Substitutions in a nanobody designed against ribosomal protein eS24

The target was small ribosomal subunit protein eS24 from Candidatus Methanollivieraceae, or possibly one domain of it: MNIEILEKRKNGLLGREEIRFRVEHDGATPKREEVVKKLVSILGAEEKLLILDSLKTGHGKREAMGYAKIYDDEETLKDVERIKEEGKDDVNK

The starting design was a 121-residue nanobody: QVQLQESGGGLVQPGGSLRLSCAASGRISSRYLMSWFRQAPGKEREFVAVARLSSGRLFYADSVQGRFTVSRDDAKNTVYLQMNSLKPEDTAVYYCAIVYLSRDDALYYYWGQGTQVTVSS

The predicted pose of the binder on its target:
Amino acid sequence: MNIEILEKRKNGLLGREEIRFRVEHDGATPKREEVVKKLVSILGAEEKLLILDSLKTGHGKREAMGYAKIYDDEETLKDVERIKEEGKDDVNK
Amino acid sequence: QVQLQESGGGLVQPGGSLRLSCAASGRISSRYLMSWFRQAPGKEREFVAVARLSSGRLFYADSVQGRFTVSRDDAKNTVYLQMNSLKPEDTAVYYCAIVYLSRDDALYYYWGQGTQVTVSS
Repeated sequence: MNIEILEKRKNGLLGREEIRFRVEHDGATPKREEVVKKLVSILGAEEKLLILDSLKTGHGKREAMGYAKIYDDEETLKDVERIKEEGKDDVNK
Repeated sequence: QVQLQESGGGLVQPGGSLRLSCAASGRISSRYLMSWFRQAPGKEREFVAVARLSSGRLFYADSVQGRFTVSRDDAKNTVYLQMNSLKPEDTAVYYCAIVYLSRDDALYYYWGQGTQVTVSS
């Protein structure tokens, strides 16, 4: 499994870095846990501050496109992610 | 629809202070972020500070940390930006904004009209 960072952008309003990346893999589809561990290694991040937002496999391809977020601290992560979760209840009625 | 009205801008000497106000007309959901941005001539609009309605947590851009303070008066539906130890680099139009973070992790902004802050000798 090989990861290429495509874009890395700081979001000061939300207190996080926003990462777009590509995963290239031979054989089995990579597990999200394995992608997260590789990302934290490449980026020098703490796993507890990283959220893997999406990982989408291409059409029969041996690659996936990913979006991850690295927060400045754990409190910020909990606060921002809670705001997103509150929105789900409004739509799922 | 919420309308935002900024006030309190002006001309001030380096080291001085100003207090900006942003009055909102209408109710603001706890899901929304009330924030301050600024735009200097020839530069892109940049984040300054955020006061989160749901958590009450306050965040600041590194460039203003320790000098600027955000506060709220819920009775007046108003948020303030206290700016201390002002520098010429702080010269900009200051905007109040309501920011919505969607489920798709996208940001949407509703901007006020802006108020000019000029820091000069």

The site comprised a target loop, Gly12 to Leu14, a helical stretch from Glu75 to Asp90, and strands carrying Arg16, Tyr67 and Lys69. Binder framework residues Phe37 and Phe47 lay against target Leu13. CDR2 faced the acidic start of the helical stretch, CDR1 its far end, and CDR3 reached across the loop, helix and strands. Nanobody numbering is sequential, without an antibody scheme.

All structures, and all effects on binding, were computed rather than measured. Each trial made one or more substitutions in the binder and was compared with the parent, the best design up to that point.

Trial 1 was R52F in CDR2, where Arg52 formed a salt bridge with target Asp79 and a hydrogen bond to the target's Leu13 backbone. It was predicted to improve binding and became the parent. Phe52 packed against target Asp79, Val80 and Ile83, while binder Arg57 took up a salt bridge to Asp79. The ring probably suited this partly nonpolar helix face, and the acid still had a partner.

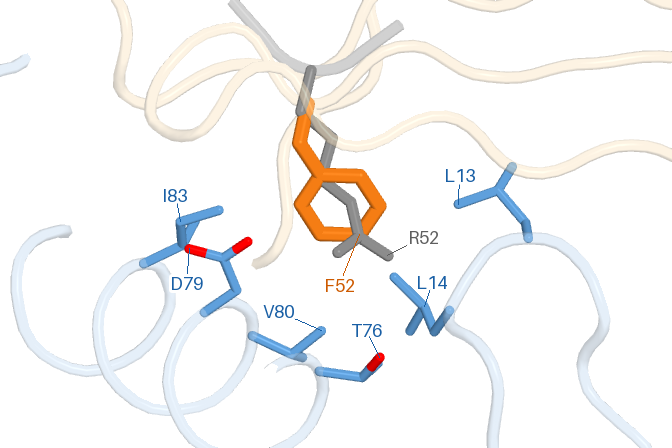
R52F near target Leu13, Asp79, Val80 and Ile83, with the old side chain gray, the new one orange and target residues blue. Only one of the repeated predictions is pictured each time, with dashes for its possible hydrogen bonds; the text follows the consensus of the predictions, so the two can differ.

Trial 2 made V99M/D105Y in CDR3. Val99 grazed target Leu13. Asp105 formed salt bridges with target Arg16, Lys69 and Lys84 and a hydrogen bond with Tyr67, though target acids also lay close. The pair was predicted to impair binding severely, and the model could not place the nanobody reliably. Removing a carboxylate from that basic cluster is a plausible cause, but the methionine may have contributed.

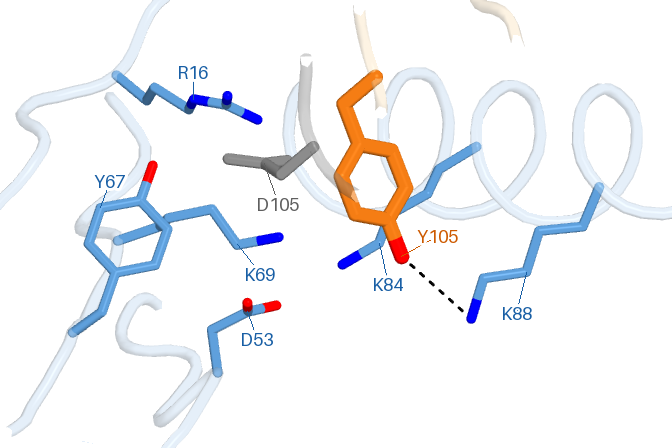
D105Y with target Arg16, Tyr67, Lys69 and Lys84.

Trial 3, Y109W, enlarged a CDR3 residue that only brushed target Leu13. The prediction was impaired binding. Trp109 and binder Val99 both packed on Leu13, so closer contact did not explain the result; the larger ring may have fitted poorly among its binder neighbors.

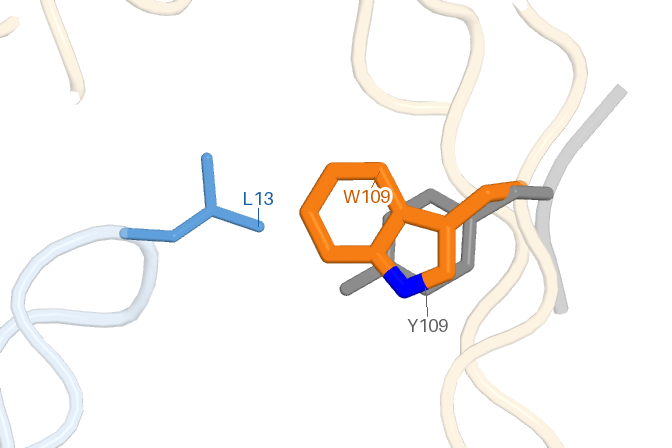
Y109W beside target Leu13.

Trial 4 combined S29D/V99I. Ser29, in CDR1, had no stable target contact, and Val99 sat at the edge of target Leu13. Predicted binding was essentially unchanged, and the parent was kept. Asp29 stayed off the target, Ile99 packed on Leu13, and binder Asp105 lost its salt bridge to target Lys84. Either both changes were minor or they offset each other.

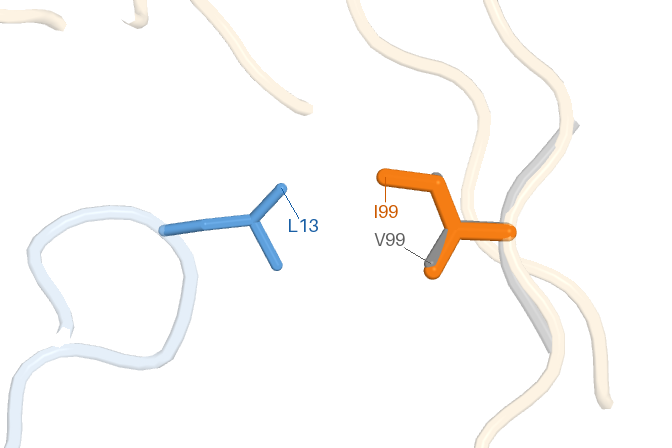
V99I beside target Leu13.

In trial 5, S29G removed the side chain of that same noncontacting serine. This was predicted to impair binding. Gly29 made no lasting contact either, leaving no direct explanation at the interface, although glycine may have made CDR1 too flexible.

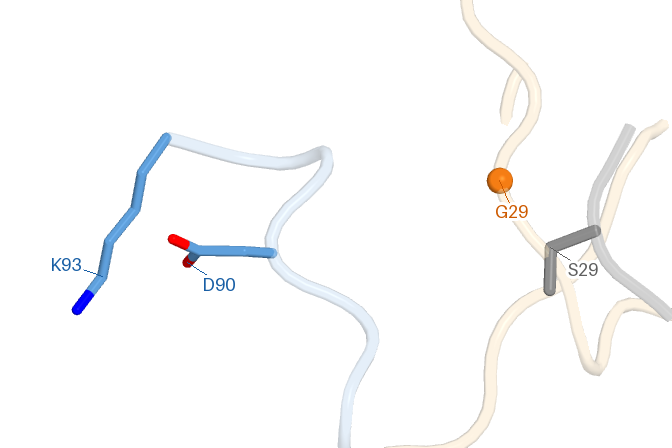
S29G with target Asp90 and Lys93.

Trial 6, R27Q, replaced another CDR1 residue without a persistent target contact. It was predicted to leave binding about the same and was not adopted. Gln27 also stayed clear. Elsewhere, binder Ser54 lost a hydrogen bond to target Arg82 and binder Arg103 gained one to the target's Glu85 backbone.

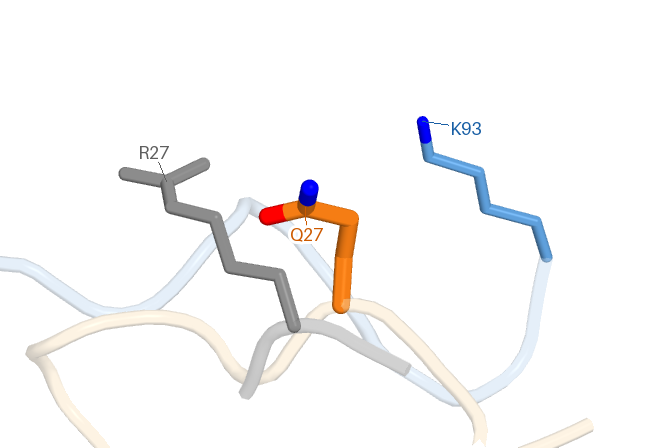
R27Q with target Lys93.

Trial 7 was L101E in CDR3, where the leucine packed against target Lys84. A large impairment of binding was predicted, with no dependable docked arrangement. A nearby lysine might seem to invite an acid, but target Leu14, Val80 and Ile83 also surrounded this position. Glutamate would probably have had to shed water in a largely nonpolar space.

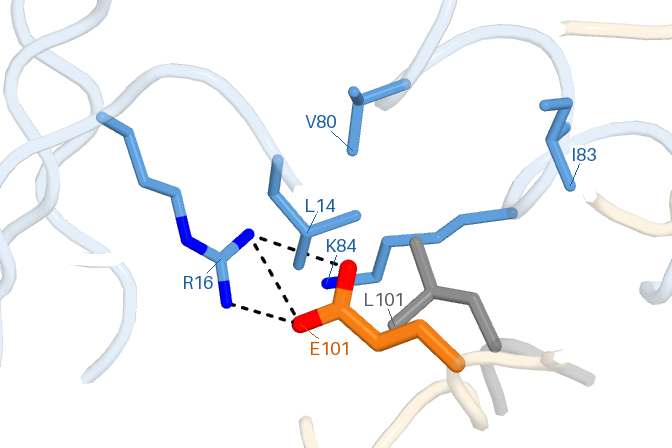
L101E among target Leu14, Val80, Ile83 and Lys84.

Trial 8, L33S, changed a CDR1 leucine in light contact with target Leu13, Leu14 and Ile83. Binding was predicted to be greatly impaired. Ser33 held none of those contacts. The leucine probably filled space between the target's loop and helix, or supported the binder's own loops, in a way a small polar side chain could not.

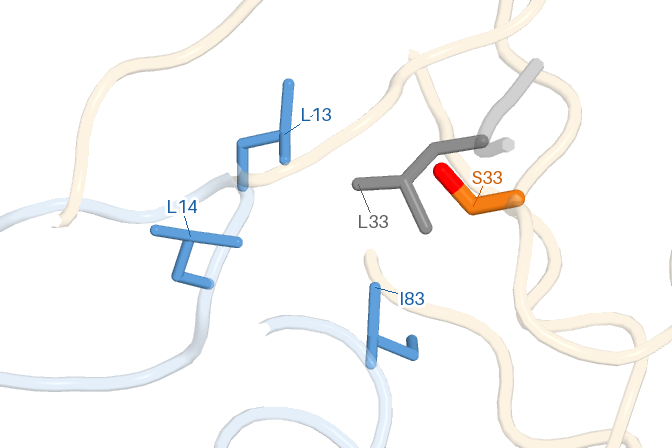
L33S with target Leu13, Leu14 and Ile83.

Trial 9 returned to the noncontacting Arg27 with R27N. Predicted binding hardly moved, and the parent stayed. Asn27 did not engage the target. Together with the glutamine result, this suggested that the positive charge here was dispensable.

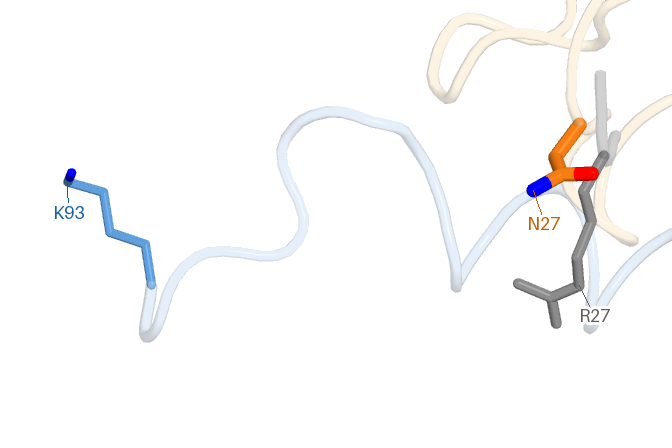
R27N with target Lys93.

Trial 10 made F59P/S102I. Phe59, in CDR2, rested on target Thr76, and Ser102, in CDR3, skimmed target Lys84. Together they were predicted to impair binding sharply. Pro59 lost hold of the target, Ile102 only brushed target Val91, and binder Asp105 lost its salt bridge to target Arg16. Proline may have distorted the strand at the end of CDR2, though the two effects were not separated.

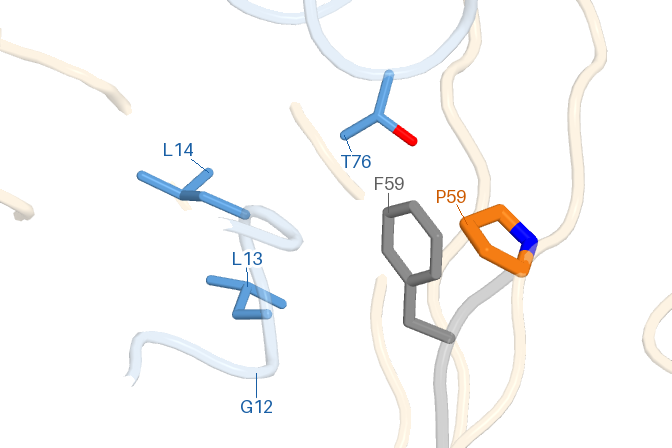
F59P with target Gly12, Leu13, Leu14 and Thr76.

Trial 11 paired S54G/L101P. In the parent, Ser54 of CDR2 hydrogen-bonded to target Arg82 and Leu101 lay on target Lys84. The model predicted a major impairment of binding. Gly54 gave up the hydrogen bond, and Pro101 packed on target Ile83 instead. That bond had also vanished in trial 6 without evident cost, so a shorter side chain and constrained backbone at 101 seem the likelier, though unproven, cause.

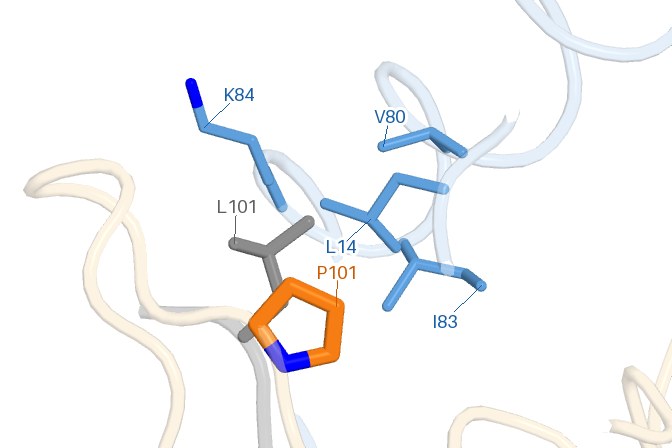
L101P among target Leu14, Val80, Ile83 and Lys84.

Trial 12 was R57G/L107N. Arg57 formed salt bridges with target Asp73 and Asp79, packed on Glu75 and hydrogen-bonded to Thr76, while Leu107 of CDR3 covered target Leu14. Binding was predicted to be heavily impaired, and no trustworthy complex emerged. Either stripping the positive charge from the acidic patch or putting an amide against the leucine could have been responsible.

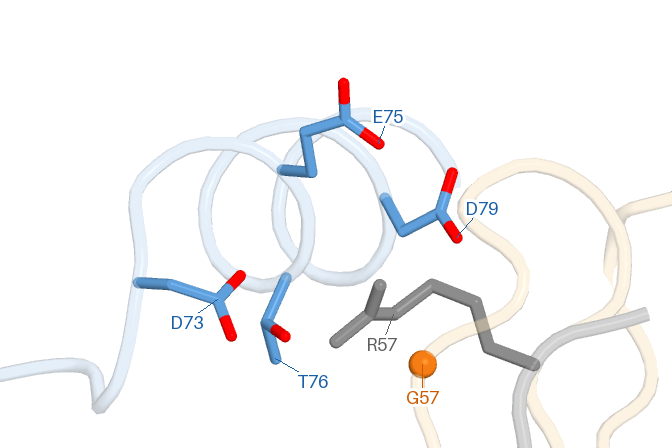
R57G with target Asp73, Glu75, Thr76 and Asp79.

Trial 13, S102Y, put a large ring where serine had just reached target Lys84. No appreciable change in binding was predicted, and it was not carried forward. Tyr102 packed on target Lys88, Asp89 and Asp90, while binder Asp105 lost its salt bridge to target Lys84. New contact with this charged, probably exposed stretch may have done no more than offset the loss.

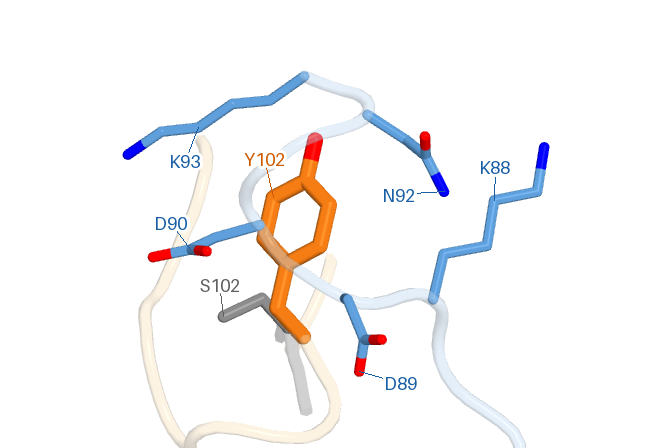
S102Y with target Lys88, Asp89 and Asp90.

Trial 14, Y109G, removed the ring that lightly touched target Leu13. It was predicted to impair binding greatly. Gly109 no longer reached the target, and CDR3 contacts shifted, with binder Leu101 now packing on target Leu14. So small a lost contact hardly accounted for the effect; a side chain here probably helps hold CDR3 in shape.

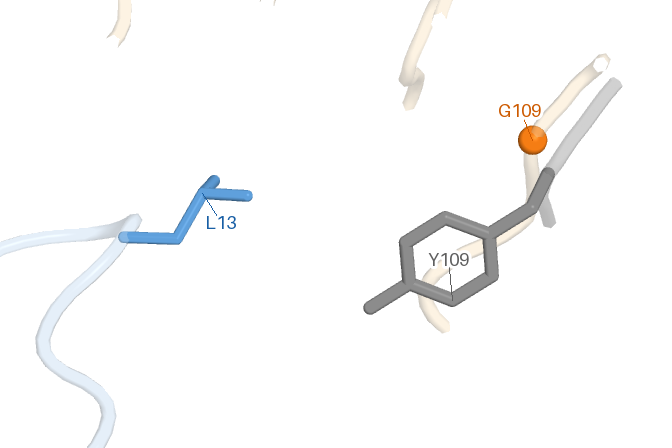
Y109G beside target Leu13.

Trial 15 made S29D/V50Y, changing the noncontacting Ser29 and a CDR2 valine that packed on target Leu13. Strongly impaired binding was predicted. Tyr50 still packed on Leu13 and added a hydrogen bond to its backbone, while binder Ser54 lost its bond to target Arg82. Since Asp29 had been tolerated in trial 4, crowding by the tyrosine is the more likely explanation, although V50Y was never tried alone.

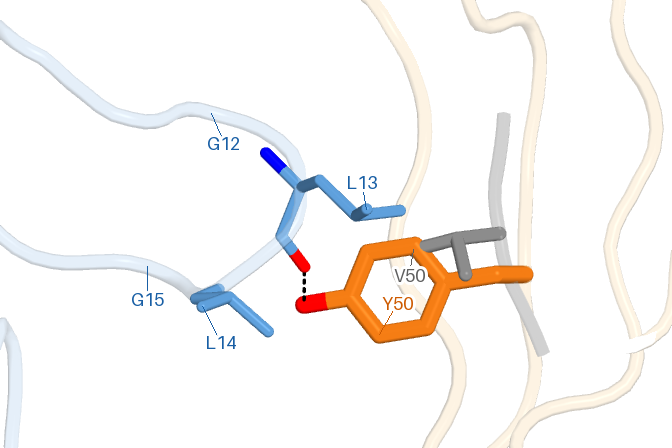
V50Y beside the target segment from Gly12 to Gly15.

Trial 16 was R103Y in CDR3, where the arginine lay against target Lys88. Improved binding was predicted, and this design became the parent. Tyr103 packed on target Glu85, Gly87 and Lys88, and its backbone hydrogen-bonded to Lys84. Binder Arg31 gained a hydrogen bond to the target's Ile83 backbone and binder Tyr100 one to target Asp90, while the Asp105 salt bridge to Lys84 was lost. A flat, neutral ring probably sat better on this lysine-bearing surface than another positive charge.

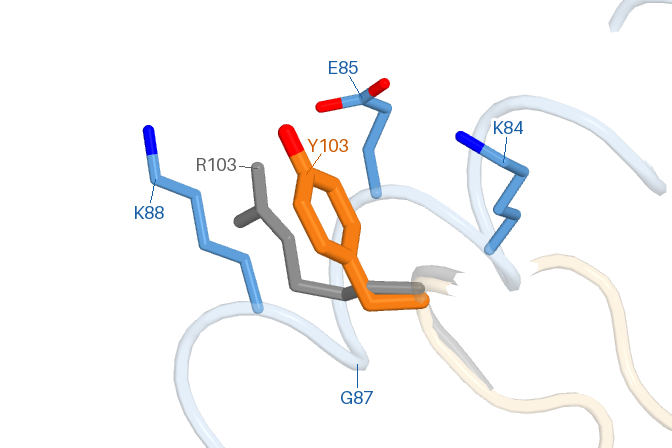
R103Y with target Lys84, Glu85, Gly87 and Lys88.

Trial 17, S102G/Y103R, trimmed the serine bordering target Lys84 and exchanged the tyrosine lying along target Glu85, Gly87 and Lys88 for the original arginine. The combination was predicted to impair binding. Arg103 retained only the Lys88 contact, and the new hydrogen bonds of binder Arg31 and Tyr100 disappeared, although Asp105 regained target Lys84. This mirrored trial 16, but Gly102, which still just touched Lys84, may have played a part.

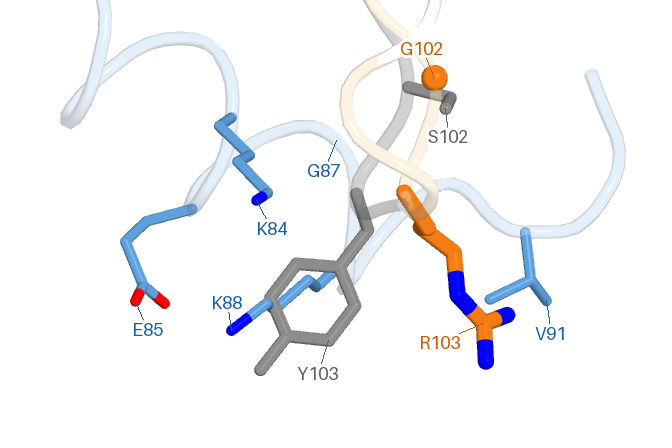
S102G/Y103R with target Lys84, Glu85, Gly87 and Lys88.

Trial 18 combined F59L/Y100R. Phe59 packed on target Thr76, and Tyr100 of CDR3 both packed on and hydrogen-bonded to target Asp90. The pair was predicted to improve binding and was adopted as the parent. Leu59 lightly touched target Gly12 through Gly15 and Thr76, Arg100 had no stable contact, and binder Arg57 lost its bonds to target Asp73 and Thr76. The contacts did not explain the gain. A better fit beside the loop or longer-range attraction to target acids is possible, and neither substitution can be credited alone.

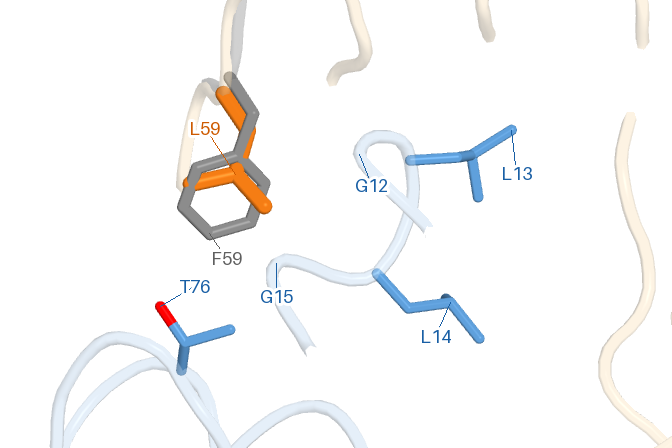
F59L with target Gly12 to Gly15 and Thr76.

Trial 19, Y109K, placed a charged side chain where tyrosine grazed target Leu13. Binding was predicted to be roughly preserved, so the parent was retained. Lys109 did not settle on the target, while binder Arg100 formed a salt bridge with target Asp90. An aromatic ring was apparently unnecessary in this parent: lysine may have supplied the support that glycine lacked without the bulk of tryptophan.

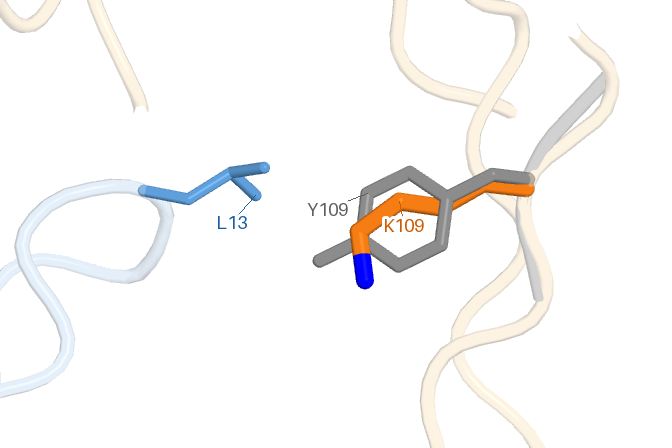
Y109K beside target Leu13.

The best design came from trial 18 and carried R52F/F59L/Y100R/R103Y. It was predicted to bind far better than the starting design, with a confidently modelled interface.

Its sequence was: QVQLQESGGGLVQPGGSLRLSCAASGRISSRYLMSWFRQAPGKEREFVAVAFLSSGRLLYADSVQGRFTVSRDDAKNTVYLQMNSLKPEDTAVYYCAIVRLSYDDALYYYWGQGTQVTVSS

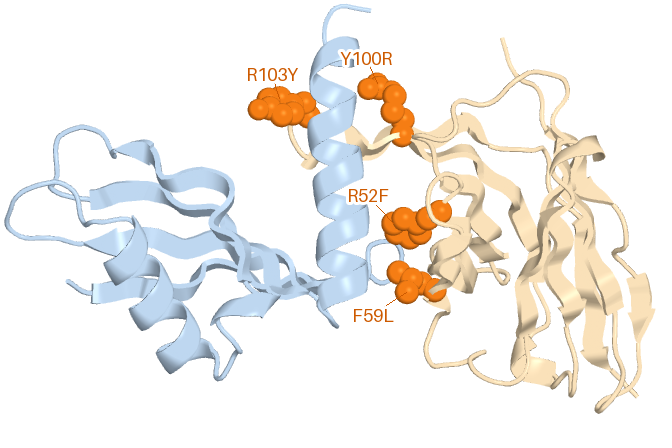
The final complex, with the target pale blue, the binder pale orange and side chains that differ from the start as orange spheres.

The predictions favor a binder that surrounds the target's Leu13 and Leu14 and the neighboring Val80 and Ile83 with well-fitted nonpolar side chains. Here these were binder Phe37, Phe47, Val50 and Val99 on Leu13, Leu107 on Leu14, and Phe52 and Leu101 on the helix, with Leu33 close by. They also favor a neutral aromatic at binder position 103, against target Glu85 and Lys88. Around this core, the best model paired binder Arg57 with target Glu75 and Asp79, binder Arg31 with target Asp90, and binder Asp105 with target Arg16, Tyr67 and Lys69. The importance of Arg57, Asp105 and Leu107 was inferred only from double substitutions, and Arg31 was untested.

The predictions disfavor an acid at binder position 101, a small polar residue at 33, glycine at 29 or 109, and tryptophan at 109. Less certainly, they disfavor tyrosine at 50 and proline at 59 or 101. Position 27 accepted either amide and 102 accepted tyrosine, without predicted gain. Added contact alone was a poor guide, since extra packing on target Leu13 never improved predicted binding by itself.